# Fitting an antibody to a Sulfuricurvum endonuclease

A lone tryptophan, set in a helix near the end of the chain, marks a site made of strands, helices and loops. The target is an endonuclease from Sulfuricurvum, possibly just one domain of it, and the binder is an antibody Fv. Nothing here is measured: both structures and outcomes are computed predictions.

Target sequence: MKSSEKAYTLYILKCSDDTYYTGIAVDIEKRLNEHNTSEKGAKYTRSRRPVILMYSETCTDKSTALKRELAIKRMKRAQKEALWTCG

Starting design: VH: QVQLQQSGPRLVRPSQTLSLTCAISGDSINRPNYAWSWIRQSPSRGLEWLGRTSYYRRWQNDYAVSVKSRITVNPDTSRNQFTLQLNSVTPEDTALYYCARGLFIRGRRIILGARYWGQGTLVTVSS VL: QSALTQPASVSGSPGQSITISCTGTSSDVVNLDGVNWYQQHPDKAPKVLLYEVMNRASGVSSRFSGSKSGNTASLTISGLQAEDQADYHCSSDTSSNSLVFGGGTKLTVL

The predicted pose of the binder on its target:
Amino acid sequence: MKSSEKAYTLYILKCSDDTYYTGIAVDIEKRLNEHNTSEKGAKYTRSRRPVILMYSETCTDKSTALKRELAIKRMKRAQKEALWTCG
Amino acid sequence: QVQLQQSGPRLVRPSQTLSLTCAISGDSINRPNYAWSWIRQSPSRGLEWLGRTSYYRRWQNDYAVSVKSRITVNPDTSRNQFTLQLNSVTPEDTALYYCARGLFIRGRRIILGARYWGQGTLVTVSS
Amino acid sequence: QSALTQPASVSGSPGQSITISCTGTSSDVVNLDGVNWYQQHPDKAPKVLLYEVMNRASGVSSRFSGSKSGNTASLTISGLQAEDQADYHCSSDTSSNSLVFGGGTKLTVL
């Protein structure tokens, strides 16, 4: 059976107060729109709109994405920024 | 729902400027996480990305090296559209031209698949 | 002469699986973590199938899957159907902030 696994996107948003928000989603474009426009956005981001997608990476499954999300949430600001400034 | 509608001339003389317009409905051009691109397709070269404009605090442009000296992509927020200008065209610029929108990852400066495309405009460069 | 190389054509029979490759040909300039795949039927604009190697765009069948190994990304179509007959294009971003496409692959369903 092929393709039953869903890839997850780990992402980092920059909020209007210049703080970062880390999350995971199957459909990052839909999730970004929710963060910026709907009641389904996270509590943190709803009060800090607009939010800007700064970083993404693909994880093969939800468990991997959750572990990666936790790891990124423990990073200091400079460590998060290094994820995209070294490319 | 987002739609991209192209317009512009279909015949351009060599040495002239090719100008095309892409009008957007269903969303605003100045959303910060999108790249607005021009892409062309020909039998000999396949799909060829030409350039993009994207907005984050200011408009920023990136252009393919092959056309960088001749291309301009301009956003027009008051009309919710963006344009392609390609100067000094030759018959090698004959192609089917598309505009497209893709989700743009600001920090990595990459495009996650262009989800919306215009209908295409076949432009012939001939005398 | 793209930085991404695809086979010119592939074919398969209904029900089979086929794989289309997309290989970086220059030394480094292509970011294969950002590979996208498009399907294009005659006289239509490309339609995105996959982004970032393996993520399916909304509404795309699970018969389409993507992977990457070394310097090659792959699109696999399982349970091949007549409607899958089309051109397939890969794309990715370069280190110079450009986007490049592969040369395209014509899939024939026998």

The prefixes H: and L: mark the binder's heavy and light chains, and unprefixed residues belong to the target. Numbering is sequential along each chain. Each trial modifies the current lead, initially the starting design, and its changes are kept only if it comes out ahead.

## 1. What do H:Arg106→Gln and H:Gly107→Asn do?

The pair comes out ahead in the prediction and becomes the current lead. These CDR-H3 positions give up backbone hydrogen bonds to Leu53 and Met54, but H:Asn107 and H:Arg108 now rest against Trp84, H:Leu103 reaches Ile28, and H:Ile105 meets Met54. The broader packing may outweigh the lost bonds, though neither change can be credited alone.

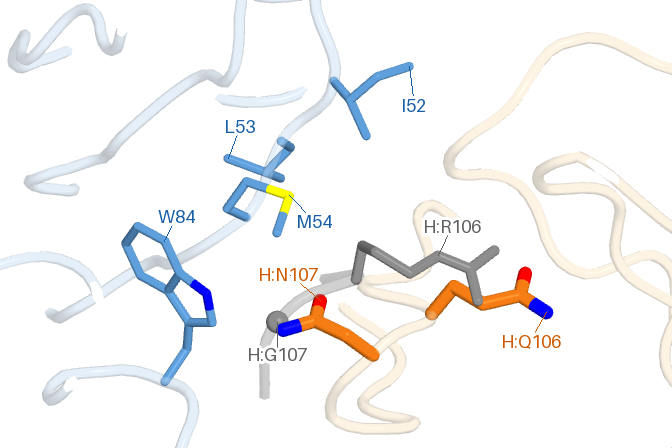
H:Arg106→Gln and H:Gly107→Asn near Leu53, Met54 and Trp84, with old side chains gray, new ones orange and target residues blue. Only one of the repeated predictions is pictured each time, with dashes for its possible hydrogen bonds; the discussion ignores those that don't recur across predictions.

## 2. Does L:Arg56→Val matter?

Predicted binding is essentially unchanged. This CDR-L2 arginine only grazes Glu5, Lys6 and Val26, and valine makes no lasting contact, so there seems little to lose.

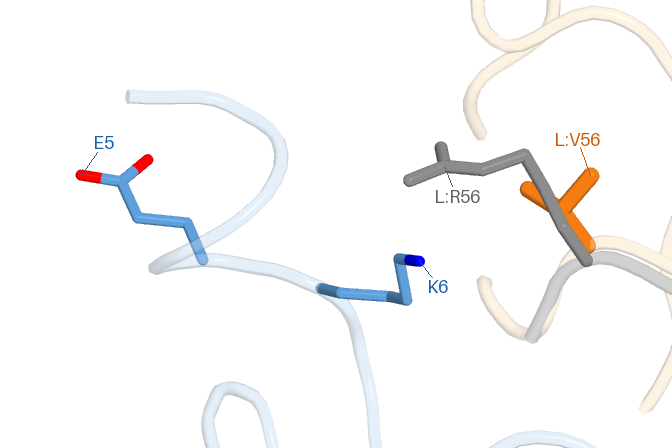
L:Arg56→Val beside Glu5 and Lys6.

## 3. How does H:Asn33→Arg fare?

It is predicted to be severely damaging. The CDR-H1 asparagine nestles against Leu32, Ile52 and Leu53 and hydrogen-bonds to the Leu53 backbone. With arginine, the binder cannot be placed reliably, perhaps because the long, charged side chain cannot reproduce that close polar fit.

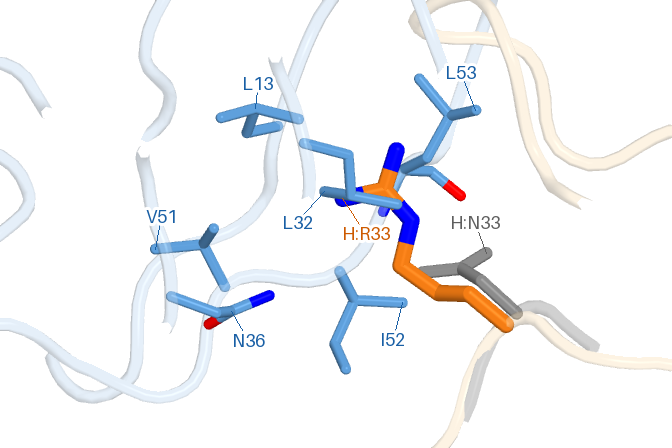
H:Asn33→Arg laid onto the earlier pose, near Leu32, Ile52 and Leu53.

## 4. What about H:Tyr34→His with H:Leu103→Met?

This variant underperforms in silico. Histidine loses the tyrosine's contact with Glu29, while methionine keeps Glu29 but trades Ile28 and Leu53 for Leu32. Light-chain hydrogen bonds to Asp27 and Ile28 also disappear, suggesting a looser hold around the start of this helix.

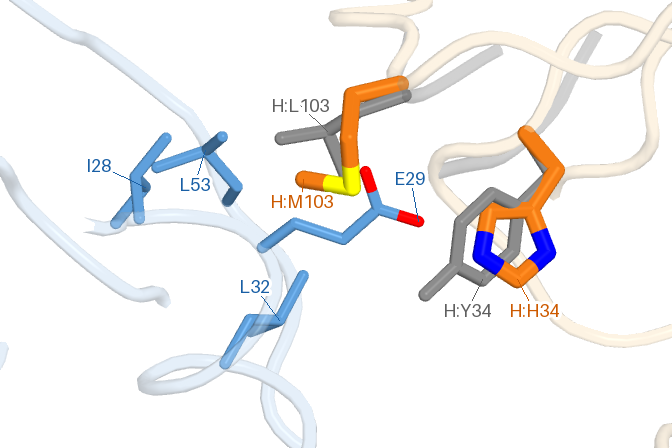
H:Tyr34→His and H:Leu103→Met near Ile28, Glu29, Leu32 and Leu53.

## 5. What follows from H:Tyr34→Arg and H:Arg115→Lys?

Predicted binding is reduced. H:Arg115, in CDR-H3, forms salt bridges with Asp27 and Glu29, whereas lysine hardly reaches Glu29. The new H:Arg34 loses the tyrosine's packing there. Positive charge alone appears insufficient for this acidic patch.

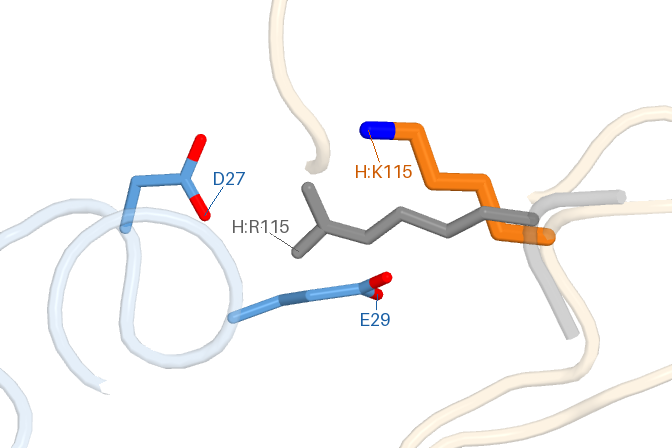
H:Arg115→Lys beside Asp27 and Glu29.

## 6. How do H:Leu112→Trp and H:Arg115→Asp perform?

They come out far behind in the prediction. Aspartate replaces the salt bridges with a negative charge near Glu29, a likely source of repulsion. Tryptophan finds no stable contact, and H:Leu103 slips off Ile28 and Leu53. Either change could contribute.

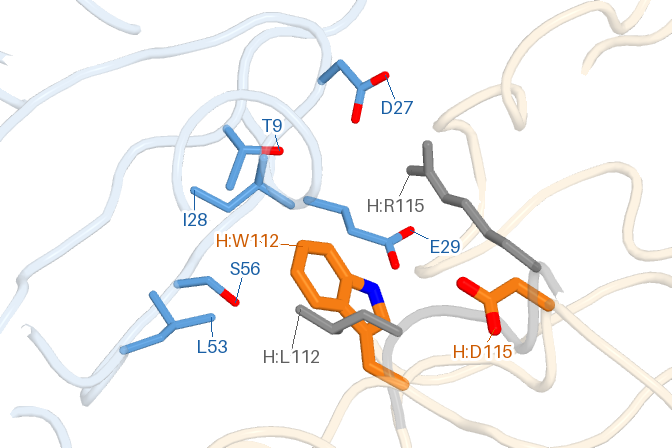
H:Leu112→Trp and H:Arg115→Asp near Asp27, Ile28, Glu29 and Leu53.

## 7. What happens with H:Ile105→His and H:Leu112→Ile?

Together they are predicted to weaken binding greatly. Histidine gains a hydrogen bond to Ser56 but loses Met54, while H:Ile112 stays marginal, like the leucine before it. A polar ring may suit this largely hydrophobic stretch poorly, although its effect is not isolated.

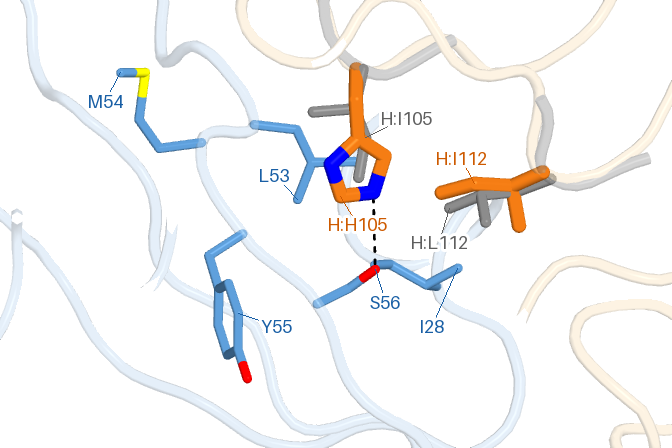
H:Ile105→His and H:Leu112→Ile along Leu53, Met54, Tyr55 and Ser56.

## 8. Where does H:Asn33→Val land?

It lands far behind in the prediction, with no dependable binding arrangement. Valine is near asparagine in size, but its side chain cannot hydrogen-bond to the Leu53 backbone. Alongside the arginine result, this suggests a need for both compactness and polarity.

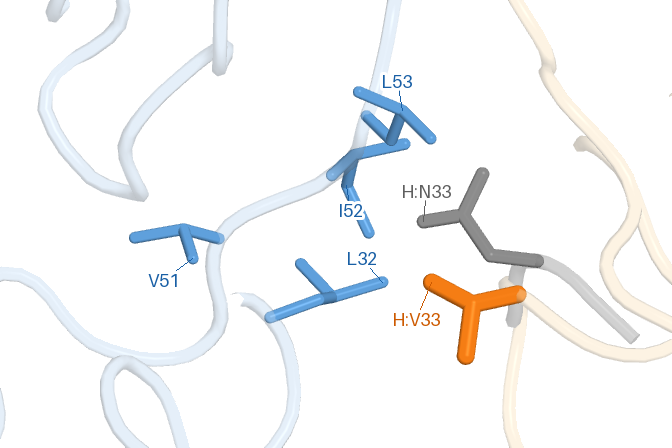
H:Asn33→Val laid onto the earlier pose, near Leu32, Val51, Ile52 and Leu53.

## 9. What comes of H:Asn107→Gly and L:Asn55→Met?

Predicted binding is improved, and both changes enter the current lead. The restored glycine gives up Trp84 and regains its backbone hydrogen bond with Met54. In CDR-L2, methionine exchanges hydrogen bonds to Thr9 and Thr58 for packing against Ala7, Tyr8 and Thr58. H:Tyr34 also recovers its hydrogen bond to Glu29. Backbone pairing, nonpolar contact or both may explain the gain.

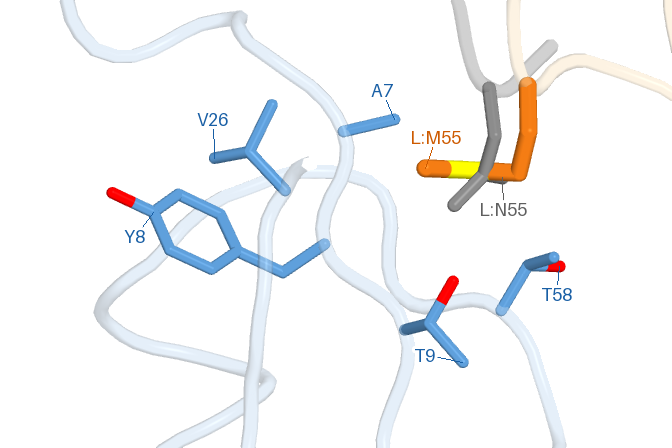
L:Asn55→Met near Ala7, Tyr8, Thr9 and Thr58.

## 10. Does H:Ile105→Val make a difference?

It outperforms the current lead in silico and takes its place. Valine keeps the contacts with Leu53, Met54 and Tyr55, and H:Arg108 gains a backbone hydrogen bond with Met54. The smaller hydrophobic side chain plausibly lets the loop settle closer to the strand.

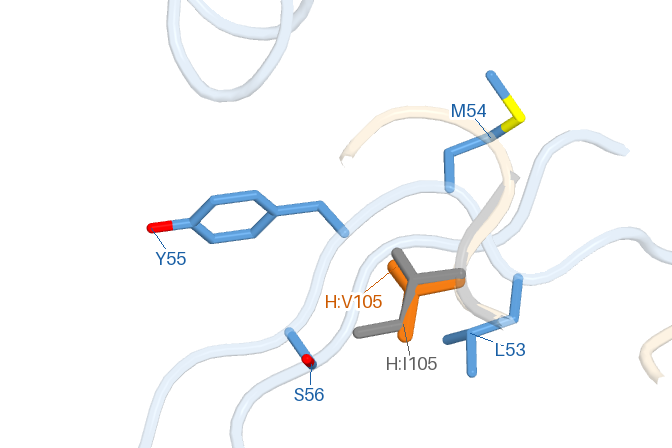
H:Ile105→Val against Leu53, Met54 and Tyr55.

## 11. What do H:Tyr56→Trp and H:Gln106→Tyr bring?

They are predicted to be tolerated, with no clear gain. In CDR-H2, tryptophan swaps a hydrogen bond to Lys14 for packing against Lys14 and Met54. H:Tyr106 loses Met54 but retains Ile52 and the backbone bond to Leu53. The trades may simply cancel.

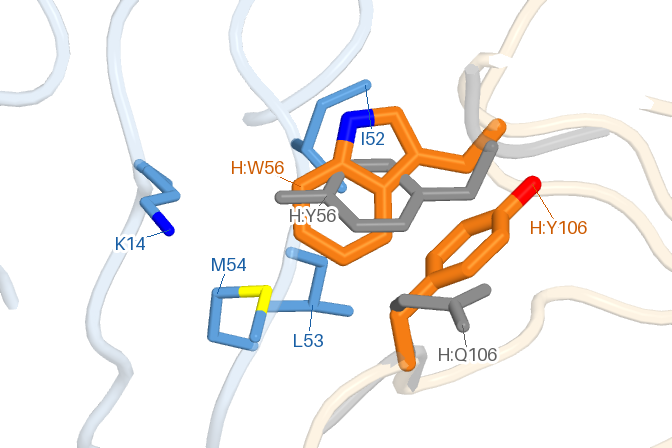
H:Tyr56→Trp and H:Gln106→Tyr near Lys14, Ile52, Leu53 and Met54.

## 12. How about L:Met55→Lys with L:Leu99→Ile?

The prediction puts them about level with the current lead. Lysine keeps Ala7 and Thr58, and a hydrogen bond to the Val26 backbone may offset losing Tyr8. The CDR-L3 position makes no persistent target contact with either side chain.

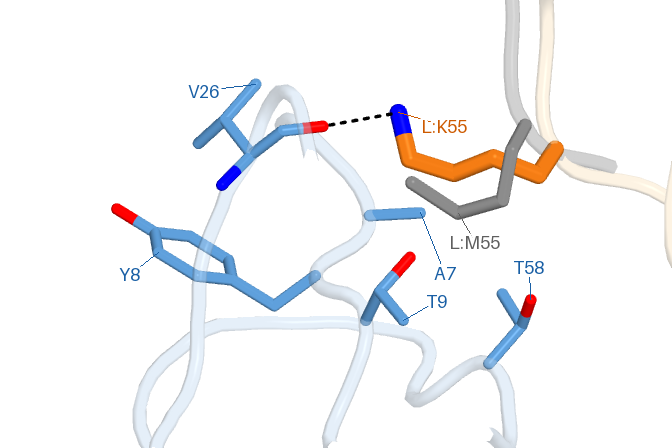
L:Met55→Lys near Ala7, Tyr8, Val26 and Thr58.

## 13. What is the effect of H:Tyr56→Ile and H:Gly107→Ala?

Predicted binding is sharply reduced. Isoleucine loses the Lys14 hydrogen bond and only brushes Ile52. Alanine keeps its backbone bond and touches Met54 and Trp84, but H:Val105 and H:Arg108 lose their hold on Met54. The missing aromatic ring, a shifted loop or both could be responsible.

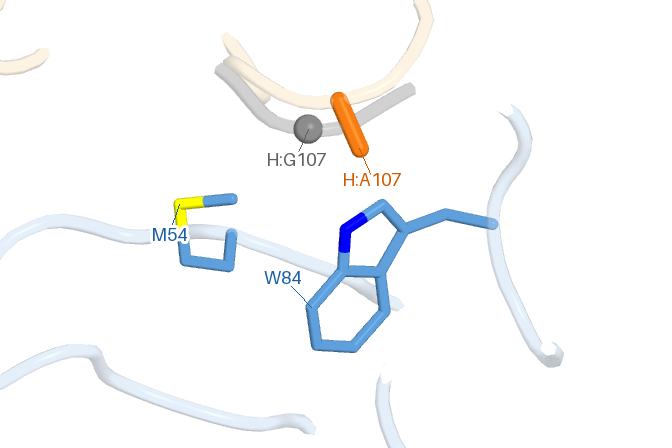
H:Gly107→Ala beside Met54 and Trp84.

## 14. How do H:Tyr56→Met and H:Arg108→Asp fare?

They underperform badly in silico. Methionine retains Ile52 but not the Lys14 bond. The arginine lies against Tyr55 and Trp84 and bonds to the backbones of Met54 and Ser56. Aspartate keeps none of this, probably being too short and ill-suited to those aromatic neighbours.

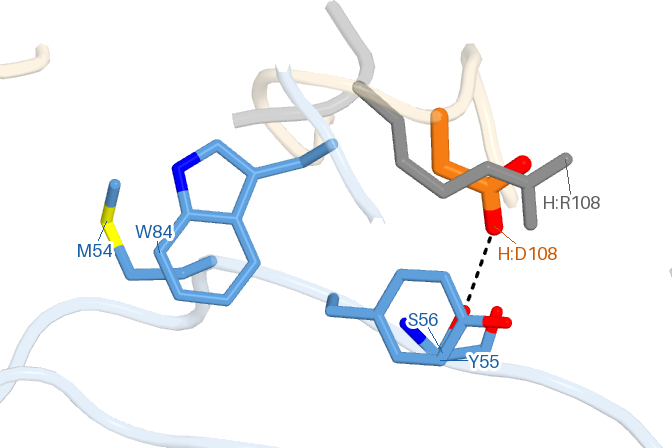
H:Arg108→Asp near Met54, Tyr55, Ser56 and Trp84.

## 15. What results from H:Tyr34→Leu and H:Arg57→Ser?

The combination is predicted to be highly damaging. Serine removes a positive charge close to Lys14, which might be expected to help. Leucine, however, loses the tyrosine's packing and hydrogen bond with Glu29, making it the likelier, though unproven, cause.

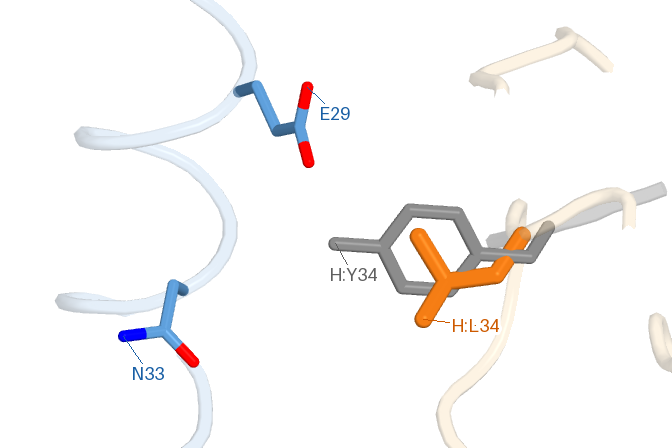
H:Tyr34→Leu near the target's Glu29 and Asn33.

## 16. Does H:Arg31→His shift anything?

Predicted binding stays about the same. The CDR-H1 arginine hydrogen-bonds to the target's Asn33, while histidine merely skims that residue and Thr37. The bond appears dispensable.

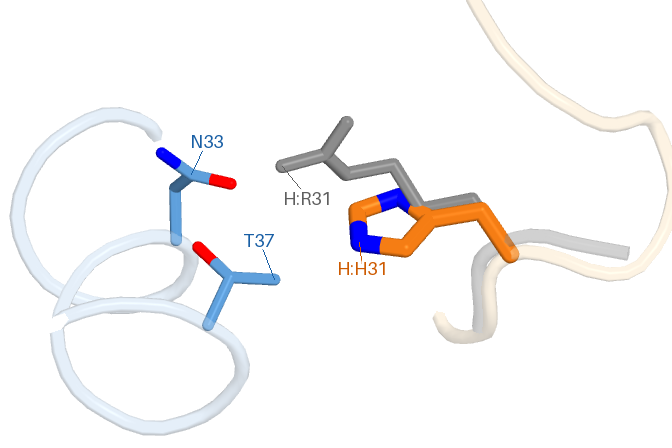
H:Arg31→His beside the target's Asn33 and Thr37.

## 17. What do H:Asn33→Arg and L:Glu52→Asp do together?

They are predicted to weaken binding drastically, leaving no trustworthy model of the complex. In the current lead, H:Asn33 bonds to the backbones of Val51 and Leu53, and L:Glu52 bonds to Ser56 while touching Glu57 and Thr58. The arginine change is already severely damaging alone in trial 3, so the aspartate's effect is unknown.

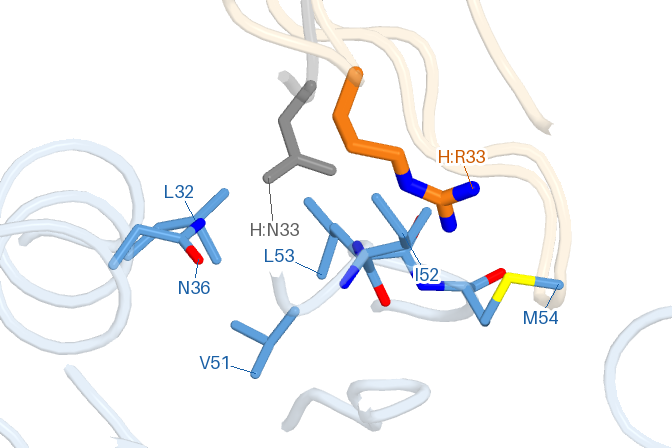
H:Asn33→Arg laid onto the earlier pose, near Leu32, Val51 and Leu53.

## What this target wants

The best design is the one from trial 10, which comes out far ahead of the start in the prediction. It carries H:Ile105→Val, H:Arg106→Gln and L:Asn55→Met.

Final design: VH: QVQLQQSGPRLVRPSQTLSLTCAISGDSINRPNYAWSWIRQSPSRGLEWLGRTSYYRRWQNDYAVSVKSRITVNPDTSRNQFTLQLNSVTPEDTALYYCARGLFVQGRRIILGARYWGQGTLVTVSS VL: QSALTQPASVSGSPGQSITISCTGTSSDVVNLDGVNWYQQHPDKAPKVLLYEVMMRASGVSSRFSGSKSGNTASLTISGLQAEDQADYHCSSDTSSNSLVFGGGTKLTVL

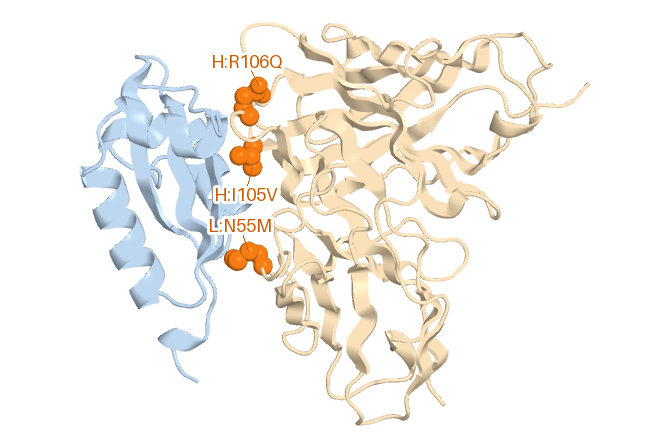
The final complex, with the target pale blue, the binder pale orange and side chains that differ from the start as orange spheres.

The predictions favor a CDR-H3 that pairs its backbone with Leu53 and Met54 through H:Gln106, H:Gly107 and H:Arg108. Small, hydrophobic H:Val105 fits beside that strand, and the long H:Arg108 side chain reaches Tyr55 and Trp84. Compact, polar H:Asn33 is the most clearly supported residue to keep.

At the helix, they favor surrounding Glu29 with H:Tyr34, H:Arg101 and H:Arg115, while H:Leu103 spans Ile28 and Leu53. An aromatic ring seems preferred at H:Tyr56, and L:Met55 can give way to similarly long lysine. Where tested, these preferences rest on paired changes and are less certain.

The predictions argue against arginine or valine at H:Asn33 and, more tentatively, against replacing H:Tyr34, placing a polar ring at H:Val105, or putting an acid at H:Arg108 or H:Arg115.